Minibinder variants against LYRM7

The binder covered a mostly helical surface of Complex III assembly factor LYRM7, where a band of hydrophobic side chains ran between charged edges and ended at a valine-rich loop.

Target sequence: MKMKVLKLFKTLHRTRQSVFQNDHRALEAARQSINEEFKKNKIECSSTKISELLKFGTDVEILLRTSVVQVPEMCAEQEFQRLIRA

Starting sequence of the 92-residue minibinder: PSQKEIDEMIFEKQREEAEFYRRELKRLRRKLKRRKREGKPTELLEEIIEKSERMLKRAEYYLKEGPDNPMIIIIVKLILIAIRLNIRKAPN

This is the structural model for those sequences.
Amino acid sequence: MKMKVLKLFKTLHRTRQSVFQNDHRALEAARQSINEEFKKNKIECSSTKISELLKFGTDVEILLRTSVVQVPEMCAEQEFQRLIRA
Amino acid sequence: PSQKEIDEMIFEKQREEAEFYRRELKRLRRKLKRRKREGKPTELLEEIIEKSERMLKRAEYYLKEGPDNPMIIIIVKLILIAIRLNIRKAPN
């Protein structure tokens, strides 16, 4: 029980940091949401529900890693070149 | 209000947010058609739409039933944040 809950908590925060690394507001919003839900739900969650969430968390981590669009650094370079030619 | 009632209110707000993103993605598909007609680059907008629809479909799946497992609220929240980030990257 305790190890699975801790693993889920750590997994969700690792996902948050990996997926939202370039957006401070998204990082903070996700951080607060994860912490708040674990605080309010730690007494009421069954072992079955935590195991189910570990499975969903793993599946969602893959989804987010493959579905959040990355804007290449080249776009920033292109914007810089536009500014110096103006 | 009980914790169950609070969770149901959060879930309903998440359903409303998902409906909003569904409408935003339809608007982006109309923008995609205009960009194609105007000969503007479309590859980034296509990627944004495709990947955001994938995430939204997953969130809609979790939201279809009531909060049987209230920790699902966290999963849906992360997905909705990611959709917002994608949509904000859409070209003008």

Binder helix 3 lay along the band, helix 2 ran beside it, and helix 1 touched one edge. All structures and outcomes here were computed rather than measured, and real binding may differ. Each design was made by mutating the parent sequence, meaning the best binder up to that point, and was compared with it.

With Leu78 to Asn and Ala82 to Ile together, predicted affinity fell far below that of the parent sequence. In binder helix 3, Leu78 had grazed target Leu12, Phe20, Ala30 and Leu64, while Ala82 had rested against target Phe20. The variant could not be placed reliably on the target. A polar amide in hydrophobic surroundings or a branched side chain in a tight space could have been responsible, and the design did not separate the two.

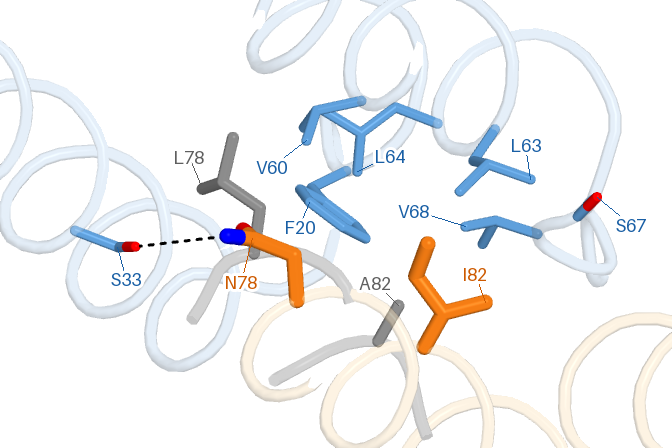
Leu78 to Asn and Ala82 to Ile near target Phe20, Val60 and Leu64, with old side chains in gray, new ones in orange and target residues in blue. Each close-up shows one of several predicted models, with close polar atoms joined by dashes; a bond that most other predictions lack is treated as absent in the text.

The thing to know about Met71 to Lys with Leu85 to Trp is that the pair weakened the modelled interaction. Near the start of binder helix 3, Met71 had touched target Phe38, Asn41, Cys45 and Leu53. Lysine formed a salt bridge to target Glu37, hydrogen bonded to Asn41 and met Leu53 and Phe56. Farther along, tryptophan kept the leucine's contacts with target Phe20 and Asp23 but traded Ala26 for Val68. The new polar bonds apparently did not offset the cost, which could not be assigned to either mutation alone.

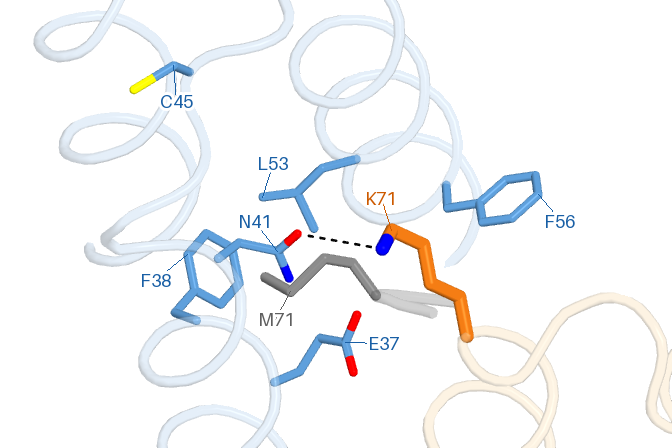
Met71 to Lys with target Glu37, Phe38, Asn41 and Leu53.

Asn69 to Trp greatly weakened predicted binding. From the binder loop before helix 3, Asn69 had hydrogen bonded to the backbone of target Lys49 and lain against Lys49 and Leu53. With tryptophan, no dependable arrangement of the complex emerged. The large ring probably could not fit where a short polar side chain had approached the target backbone.

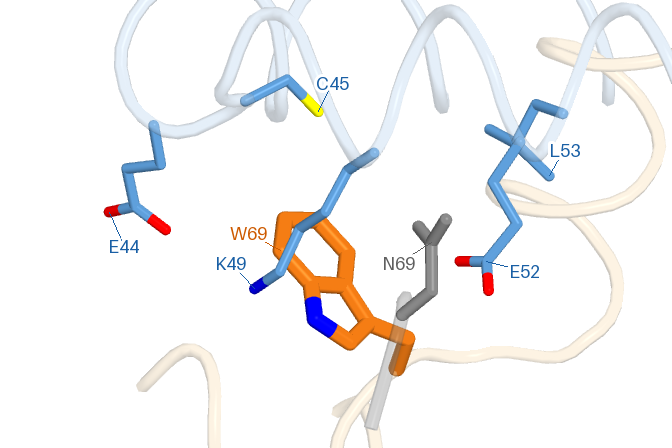
Asn69 to Trp, laid onto the parent's pose, near target Lys49, Glu52 and Leu53.

The predicted grip of the Met71 to Val variant neither tightened nor loosened. Valine kept target Leu53 and picked up Leu8, giving up Phe38, Asn41 and Cys45, while binder Pro70 reached target Ile43. The long reach of methionine therefore seemed dispensable, but with no gain the mutation was not kept.

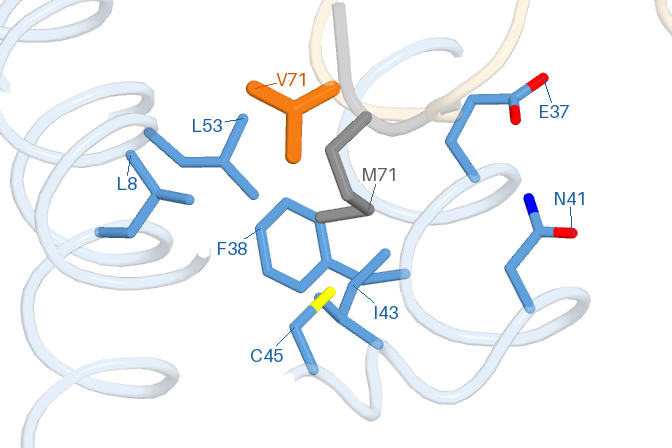
Met71 to Val with target Leu8, Phe38, Ile43 and Leu53.

For Lys89 to Gln, computed affinity diminished relative to the parent sequence. At the end of binder helix 3, both residues hydrogen bonded to the backbone of target Val69 and touched Val71, but only lysine also packed against Val69. Its longer hydrocarbon stem may have suited this valine-rich loop better.

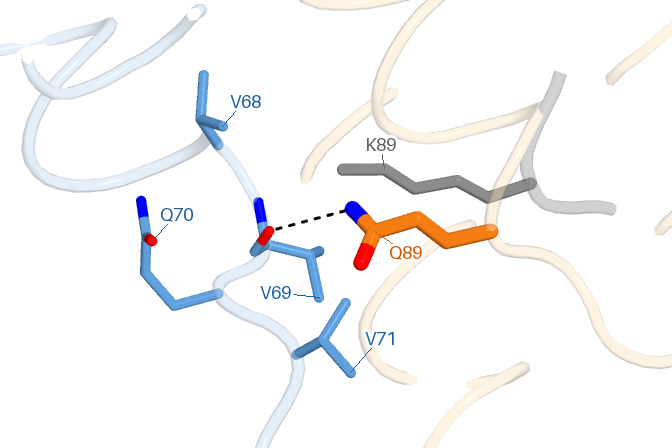
Lys89 to Gln beside target Val69 and Val71.

The main point about Gly66 to Phe is that it strengthened the predicted interaction. Gly66, in the binder loop between helices 2 and 3, had made no lasting contact, whereas phenylalanine lay against target Glu52 and Phe56. Nearby, binder Pro70 gained a contact with target Asn41, and binder Asn69 stopped packing against target Lys49. The ring likely extended the interface by covering more of an aromatic side chain. This design became the parent sequence.

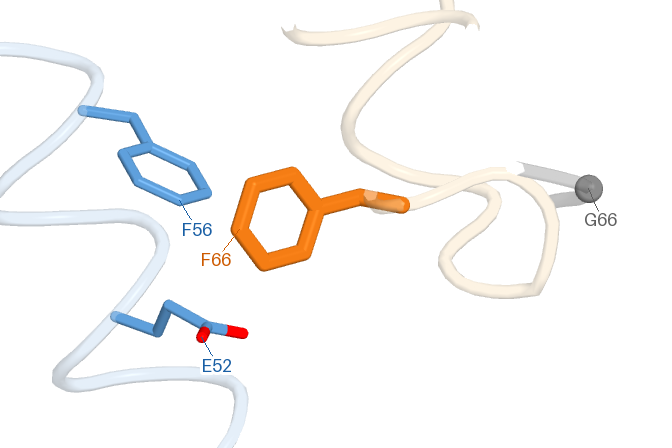
Gly66 to Phe with target Glu52 and Phe56, the old binder laid onto the new pose.

Ala82 to Arg sharply weakened modelled binding. The methyl group of binder Ala82 had sat against target Phe20, and the arginine variant had no trustworthy bound position. Both designs that enlarged this residue had fared very badly, and here the mutation stood alone, suggesting little room for a long, charged side chain.

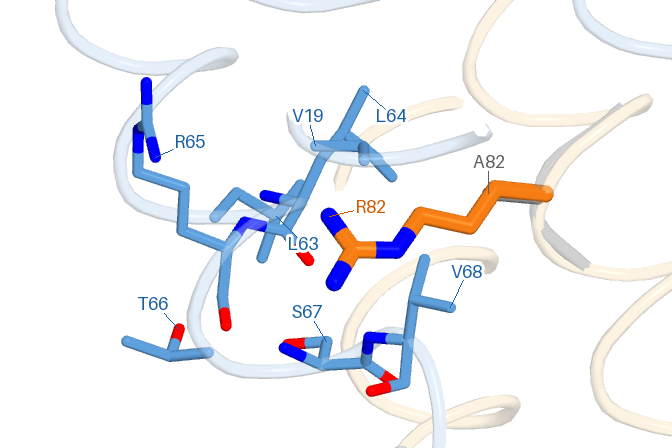
Ala82 to Arg, laid onto the parent's pose, near target Val19, Leu64, Ser67 and Val68.

The computed grip of the Ile79 to Gly variant loosened. In the middle of binder helix 3, Ile79 had covered target Val60 and Leu63, and glycine held neither. Binder Tyr62 and Asn69 each swapped a hydrophobic contact for a hydrogen bond, without making up the loss. Removing the side chain probably left a gap, and the flexibility of glycine may also have destabilized the helix.

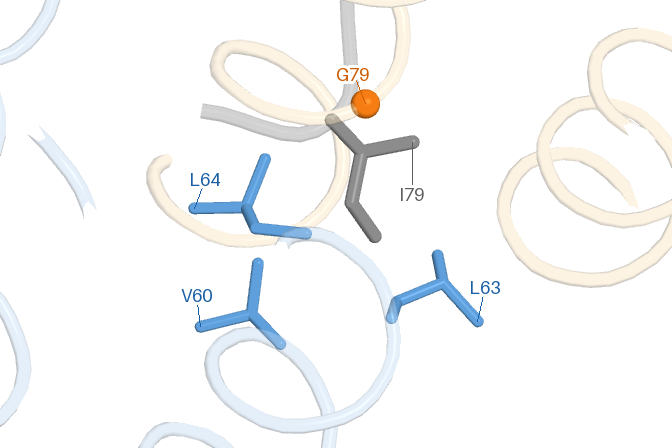
Ile79 to Gly opposite target Val60, Leu63 and Leu64.

With Arg58 to Leu, expected affinity dropped steeply. Either side chain reached from binder helix 2 to target Leu63. The losses appeared elsewhere, as binder Asn69 and Ile72 left target Leu53 and binder Pro70 left target Asn41. These changes did not readily explain so large a drop, though removing a positive charge near target Asp59 may have contributed.

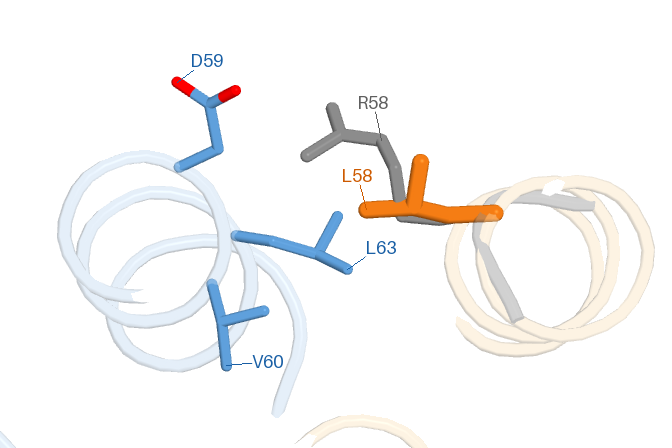
Arg58 to Leu with target Asp59, Val60 and Leu63.

The thing to note about Asp7 to Gln is that it weakened the computed interaction. Asp7 had tied binder helix 1 to target Lys40 through a salt bridge, while neutral glutamine found no consistent partner. Binder Pro70 also lost target Asn41. The charge pair appeared useful in this parent sequence despite lying at the rim.

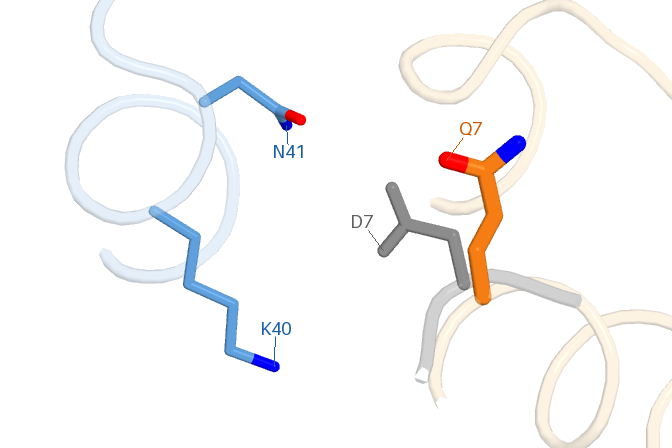
Asp7 to Gln near target Lys40 and Asn41.

Pro70 to Ser left predicted binding essentially unchanged. Proline, at the start of binder helix 3, had touched target Asn41, and serine made no stable contact. That peripheral contact seemed to be worth little, and the parent sequence kept its proline.

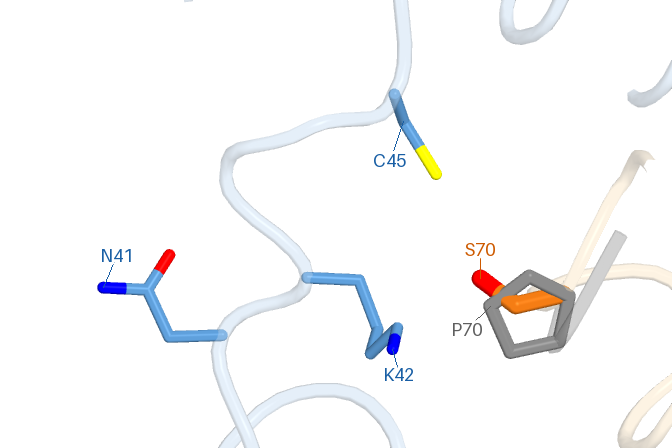
Pro70 to Ser near target Asn41, Lys42 and Cys45.

The modelled grip of the Leu85 to His variant tightened. Late in binder helix 3, leucine had lain against target Phe20, Asp23 and Ala26. Histidine kept the first two, touched target Val68, and hydrogen bonded to both Asp23 and the Val69 backbone. A compact polar ring plausibly suited this boundary between hydrophobic and polar surface. Elsewhere, binder Arg58 and Tyr62 bonded to target Asp59, and binder Asn69 to target Glu52, while some packing was lost. His85 joined Phe66 in the parent sequence.

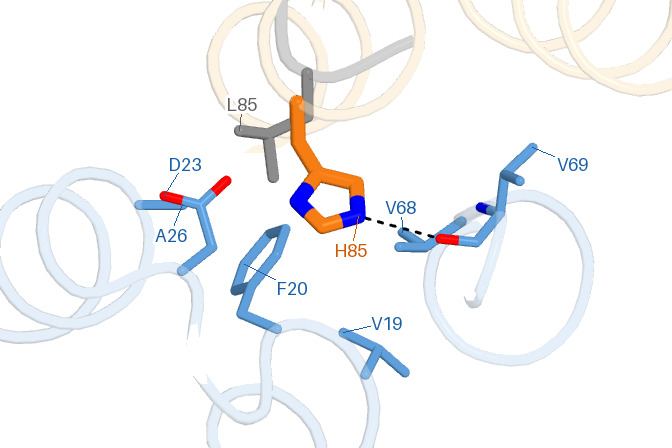
Leu85 to His with target Phe20, Asp23, Val68 and Val69.

For Arg54 to Gln combined with Asn86 to Trp, predicted affinity was greatly diminished. In binder helix 2, Arg54 had touched target Leu63 and hydrogen bonded to Ser67 and the Thr66 backbone, whereas glutamine only brushed Ser67. In binder helix 3, tryptophan still met target Val68 and Val69 but lacked the asparagine's hydrogen bonds to the backbone of Ser67 and Val69. Binder His85 also lost its hold on target Val68 and Val69. Breaking this polar network was the likely cause, with each mutation's share unresolved by this design.

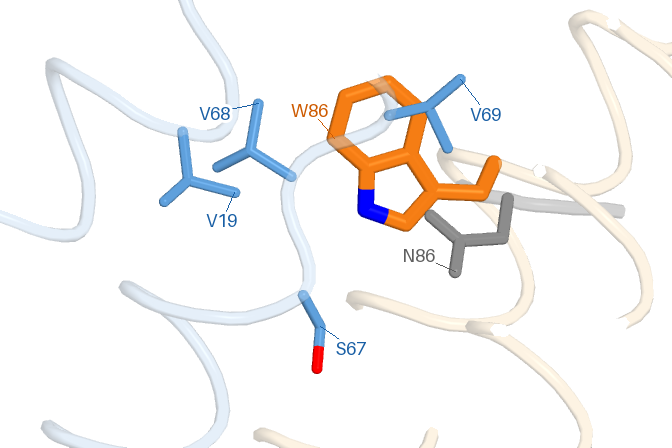
Asn86 to Trp beside target Ser67, Val68 and Val69.

The thing to know about Arg54 to Ile is that it left the predicted interaction about where it was. Isoleucine only skimmed target Leu63 and Ser67 and lost the arginine's hydrogen bonds, while binder Lys77 gained a contact with target Ser33. Those bonds thus seemed expendable, which pointed to Asn86 to Trp as the likelier problem in the preceding design, although glutamine at position 54 was not tested alone. The parent sequence kept Arg54.

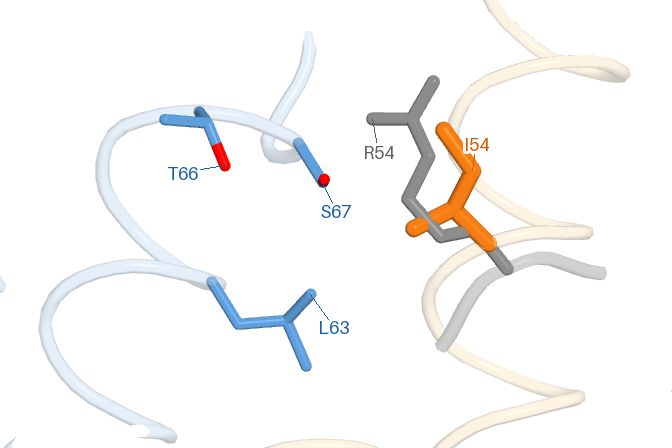
Arg54 to Ile with target Leu63, Thr66 and Ser67.

Leu78 to Phe weakened computed binding. In this parent sequence, binder Leu78 nestled among target Ala30, Ile34 and Val60. Phenylalanine kept these and added target Ser33 and Leu64, but binder Arg54 lost its contacts. Since those had just appeared expendable, crowding by the rigid ring in the middle of the interface was the more plausible explanation.

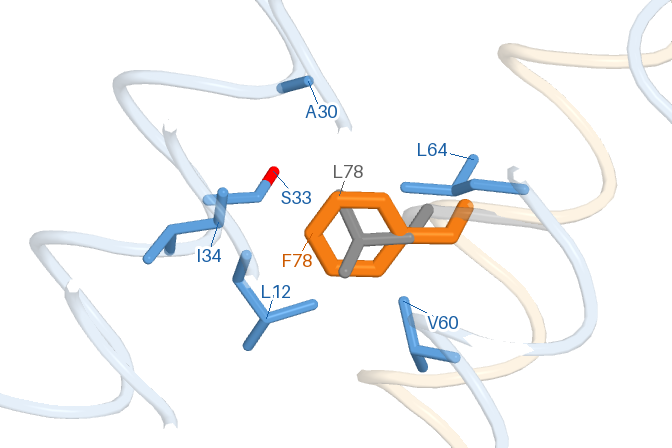
Leu78 to Phe among target Ala30, Ser33, Ile34, Val60 and Leu64.

The expected grip of the Met71 to Pro variant was neither tighter nor looser. Binder Met71 had by now spanned target Asn41, Lys49, Glu52, Leu53 and Phe56, while proline met Cys45 and Leu53. Among other shifts, binder Lys77 gained a salt bridge to target Glu37, and binder Arg58 and Tyr62 lost their bonds to target Asp59. Proline is often tolerated in the first turn of a helix, and the result agreed with the earlier valine design. It was not carried forward.

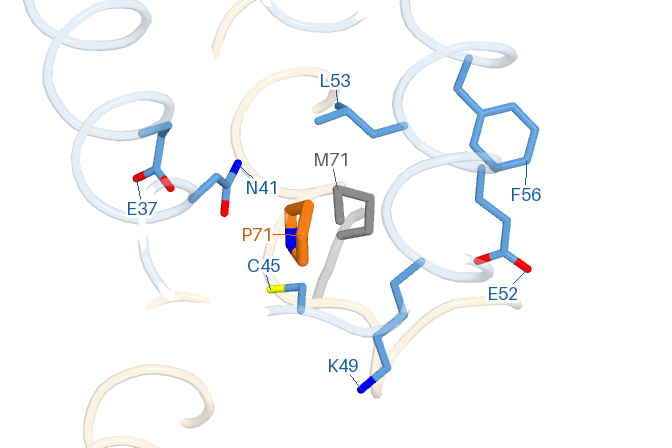
Met71 to Pro with target Asn41, Cys45, Leu53 and Phe56.

With Ile74 to Val, the modelled affinity of the parent sequence was retained. Both side chains reached from binder helix 3 to target Ser33 and Glu37, and the only loss was the hydrogen bond from binder Arg54 to the target Thr66 backbone. The extra carbon of isoleucine apparently added little. The parent sequence stayed as it was.

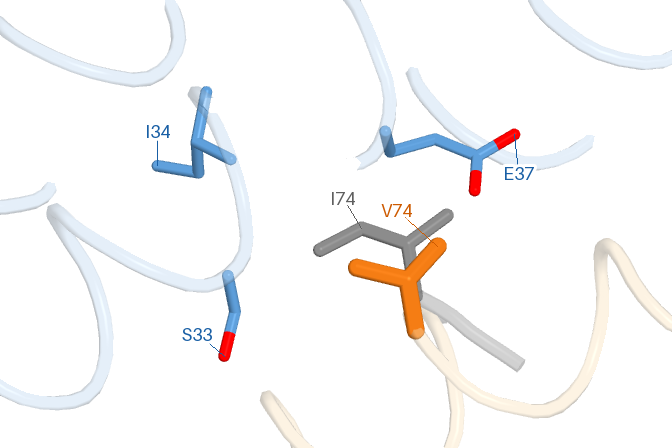
Ile74 to Val opposite target Ser33, Ile34 and Glu37.

The main point about Leu78 to Tyr is that it severely weakened the predicted interaction. Tyrosine kept target Ala30, Ile34 and Val60, added Phe20 and Leu64, and hydrogen bonded to the Leu12 backbone. Meanwhile, binder Arg58 and Tyr62 let go of target Asp59, and binder Met71 of target Lys49. As with phenylalanine, a ring touched more of the target yet fared worse. It was probably too bulky, and burying its hydroxyl may have cost more than the hydrogen bond repaid.

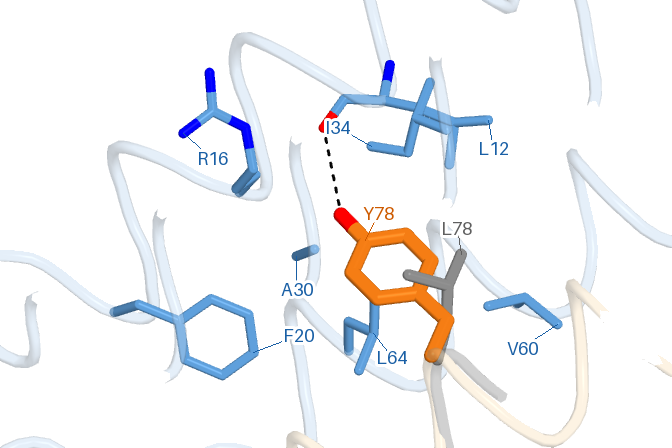
Leu78 to Tyr among target Leu12, Phe20, Ile34 and Leu64.

Ile74 to Leu together with Ile75 to Pro strengthened predicted binding. In binder helix 3, Leu74 kept target Ser33 and Glu37 and also reached the hydrophobic Ile34 and Phe38. Binder Pro75 lay against target Phe56 and Val60, just as isoleucine had. Leucine branches farther from the backbone, which may have given a deeper fit, but proline could also have adjusted the shape of the helix, so neither could take the credit alone. Both were kept.

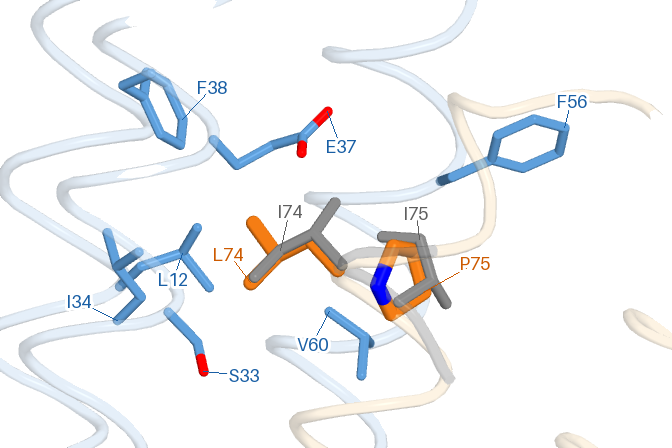
Ile74 to Leu and Ile75 to Pro with target Ile34, Phe38, Phe56 and Val60.

That design was the best overall, and it was predicted to bind far better than the starting sequence. It carried Gly66 to Phe, Ile74 to Leu, Ile75 to Pro and Leu85 to His, and its interface was modelled with confidence.

Final sequence: PSQKEIDEMIFEKQREEAEFYRRELKRLRRKLKRRKREGKPTELLEEIIEKSERMLKRAEYYLKEFPDNPMIILPVKLILIAIRHNIRKAPN

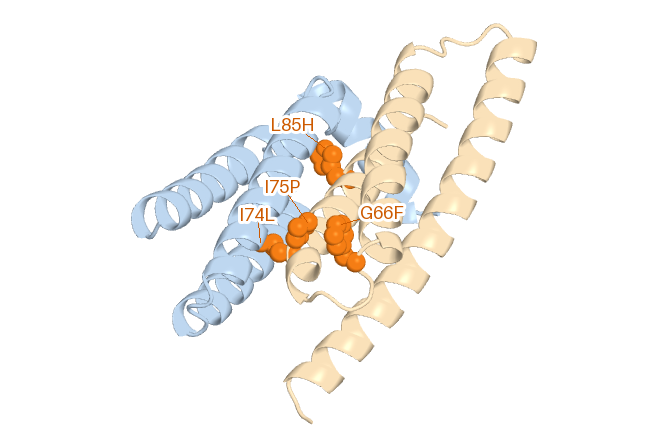
The whole final complex, with the target in pale blue, the binder in pale orange and side chains that differ from the start as orange spheres.

Taken together, the predictions favored a helix presenting closely sized hydrophobic side chains to target Phe20, Ala30, Ile34, Phe38, Phe56 and Val60. On the binder, this meant a small residue at 82, leucine at 78, a substantial aliphatic side chain at 79, and Leu74 paired with Pro75. An aromatic ring at binder position 66 added cover over target Phe56.

Around that core, the predictions favored side chains able both to pack and to make polar bonds. Binder His85 engaged target Asp23 and the Val69 backbone, binder Asn86 bonded to the backbone of target Ser67 and Val69, binder Lys89 lay along the target's loop valines, and binder Arg58 paired with target Asp59. A compact polar residue was preferred at binder position 69, as was an acid at 7, although its salt bridge was absent from the final interface. Binder positions 54, 70 and 71 tolerated the single mutations tried. The changes to avoid, by these predictions, were aromatic rings at 78, glycine at 79, loss of charge at 7, 58 or 89, and bulky residues at 69, 82 and probably 86.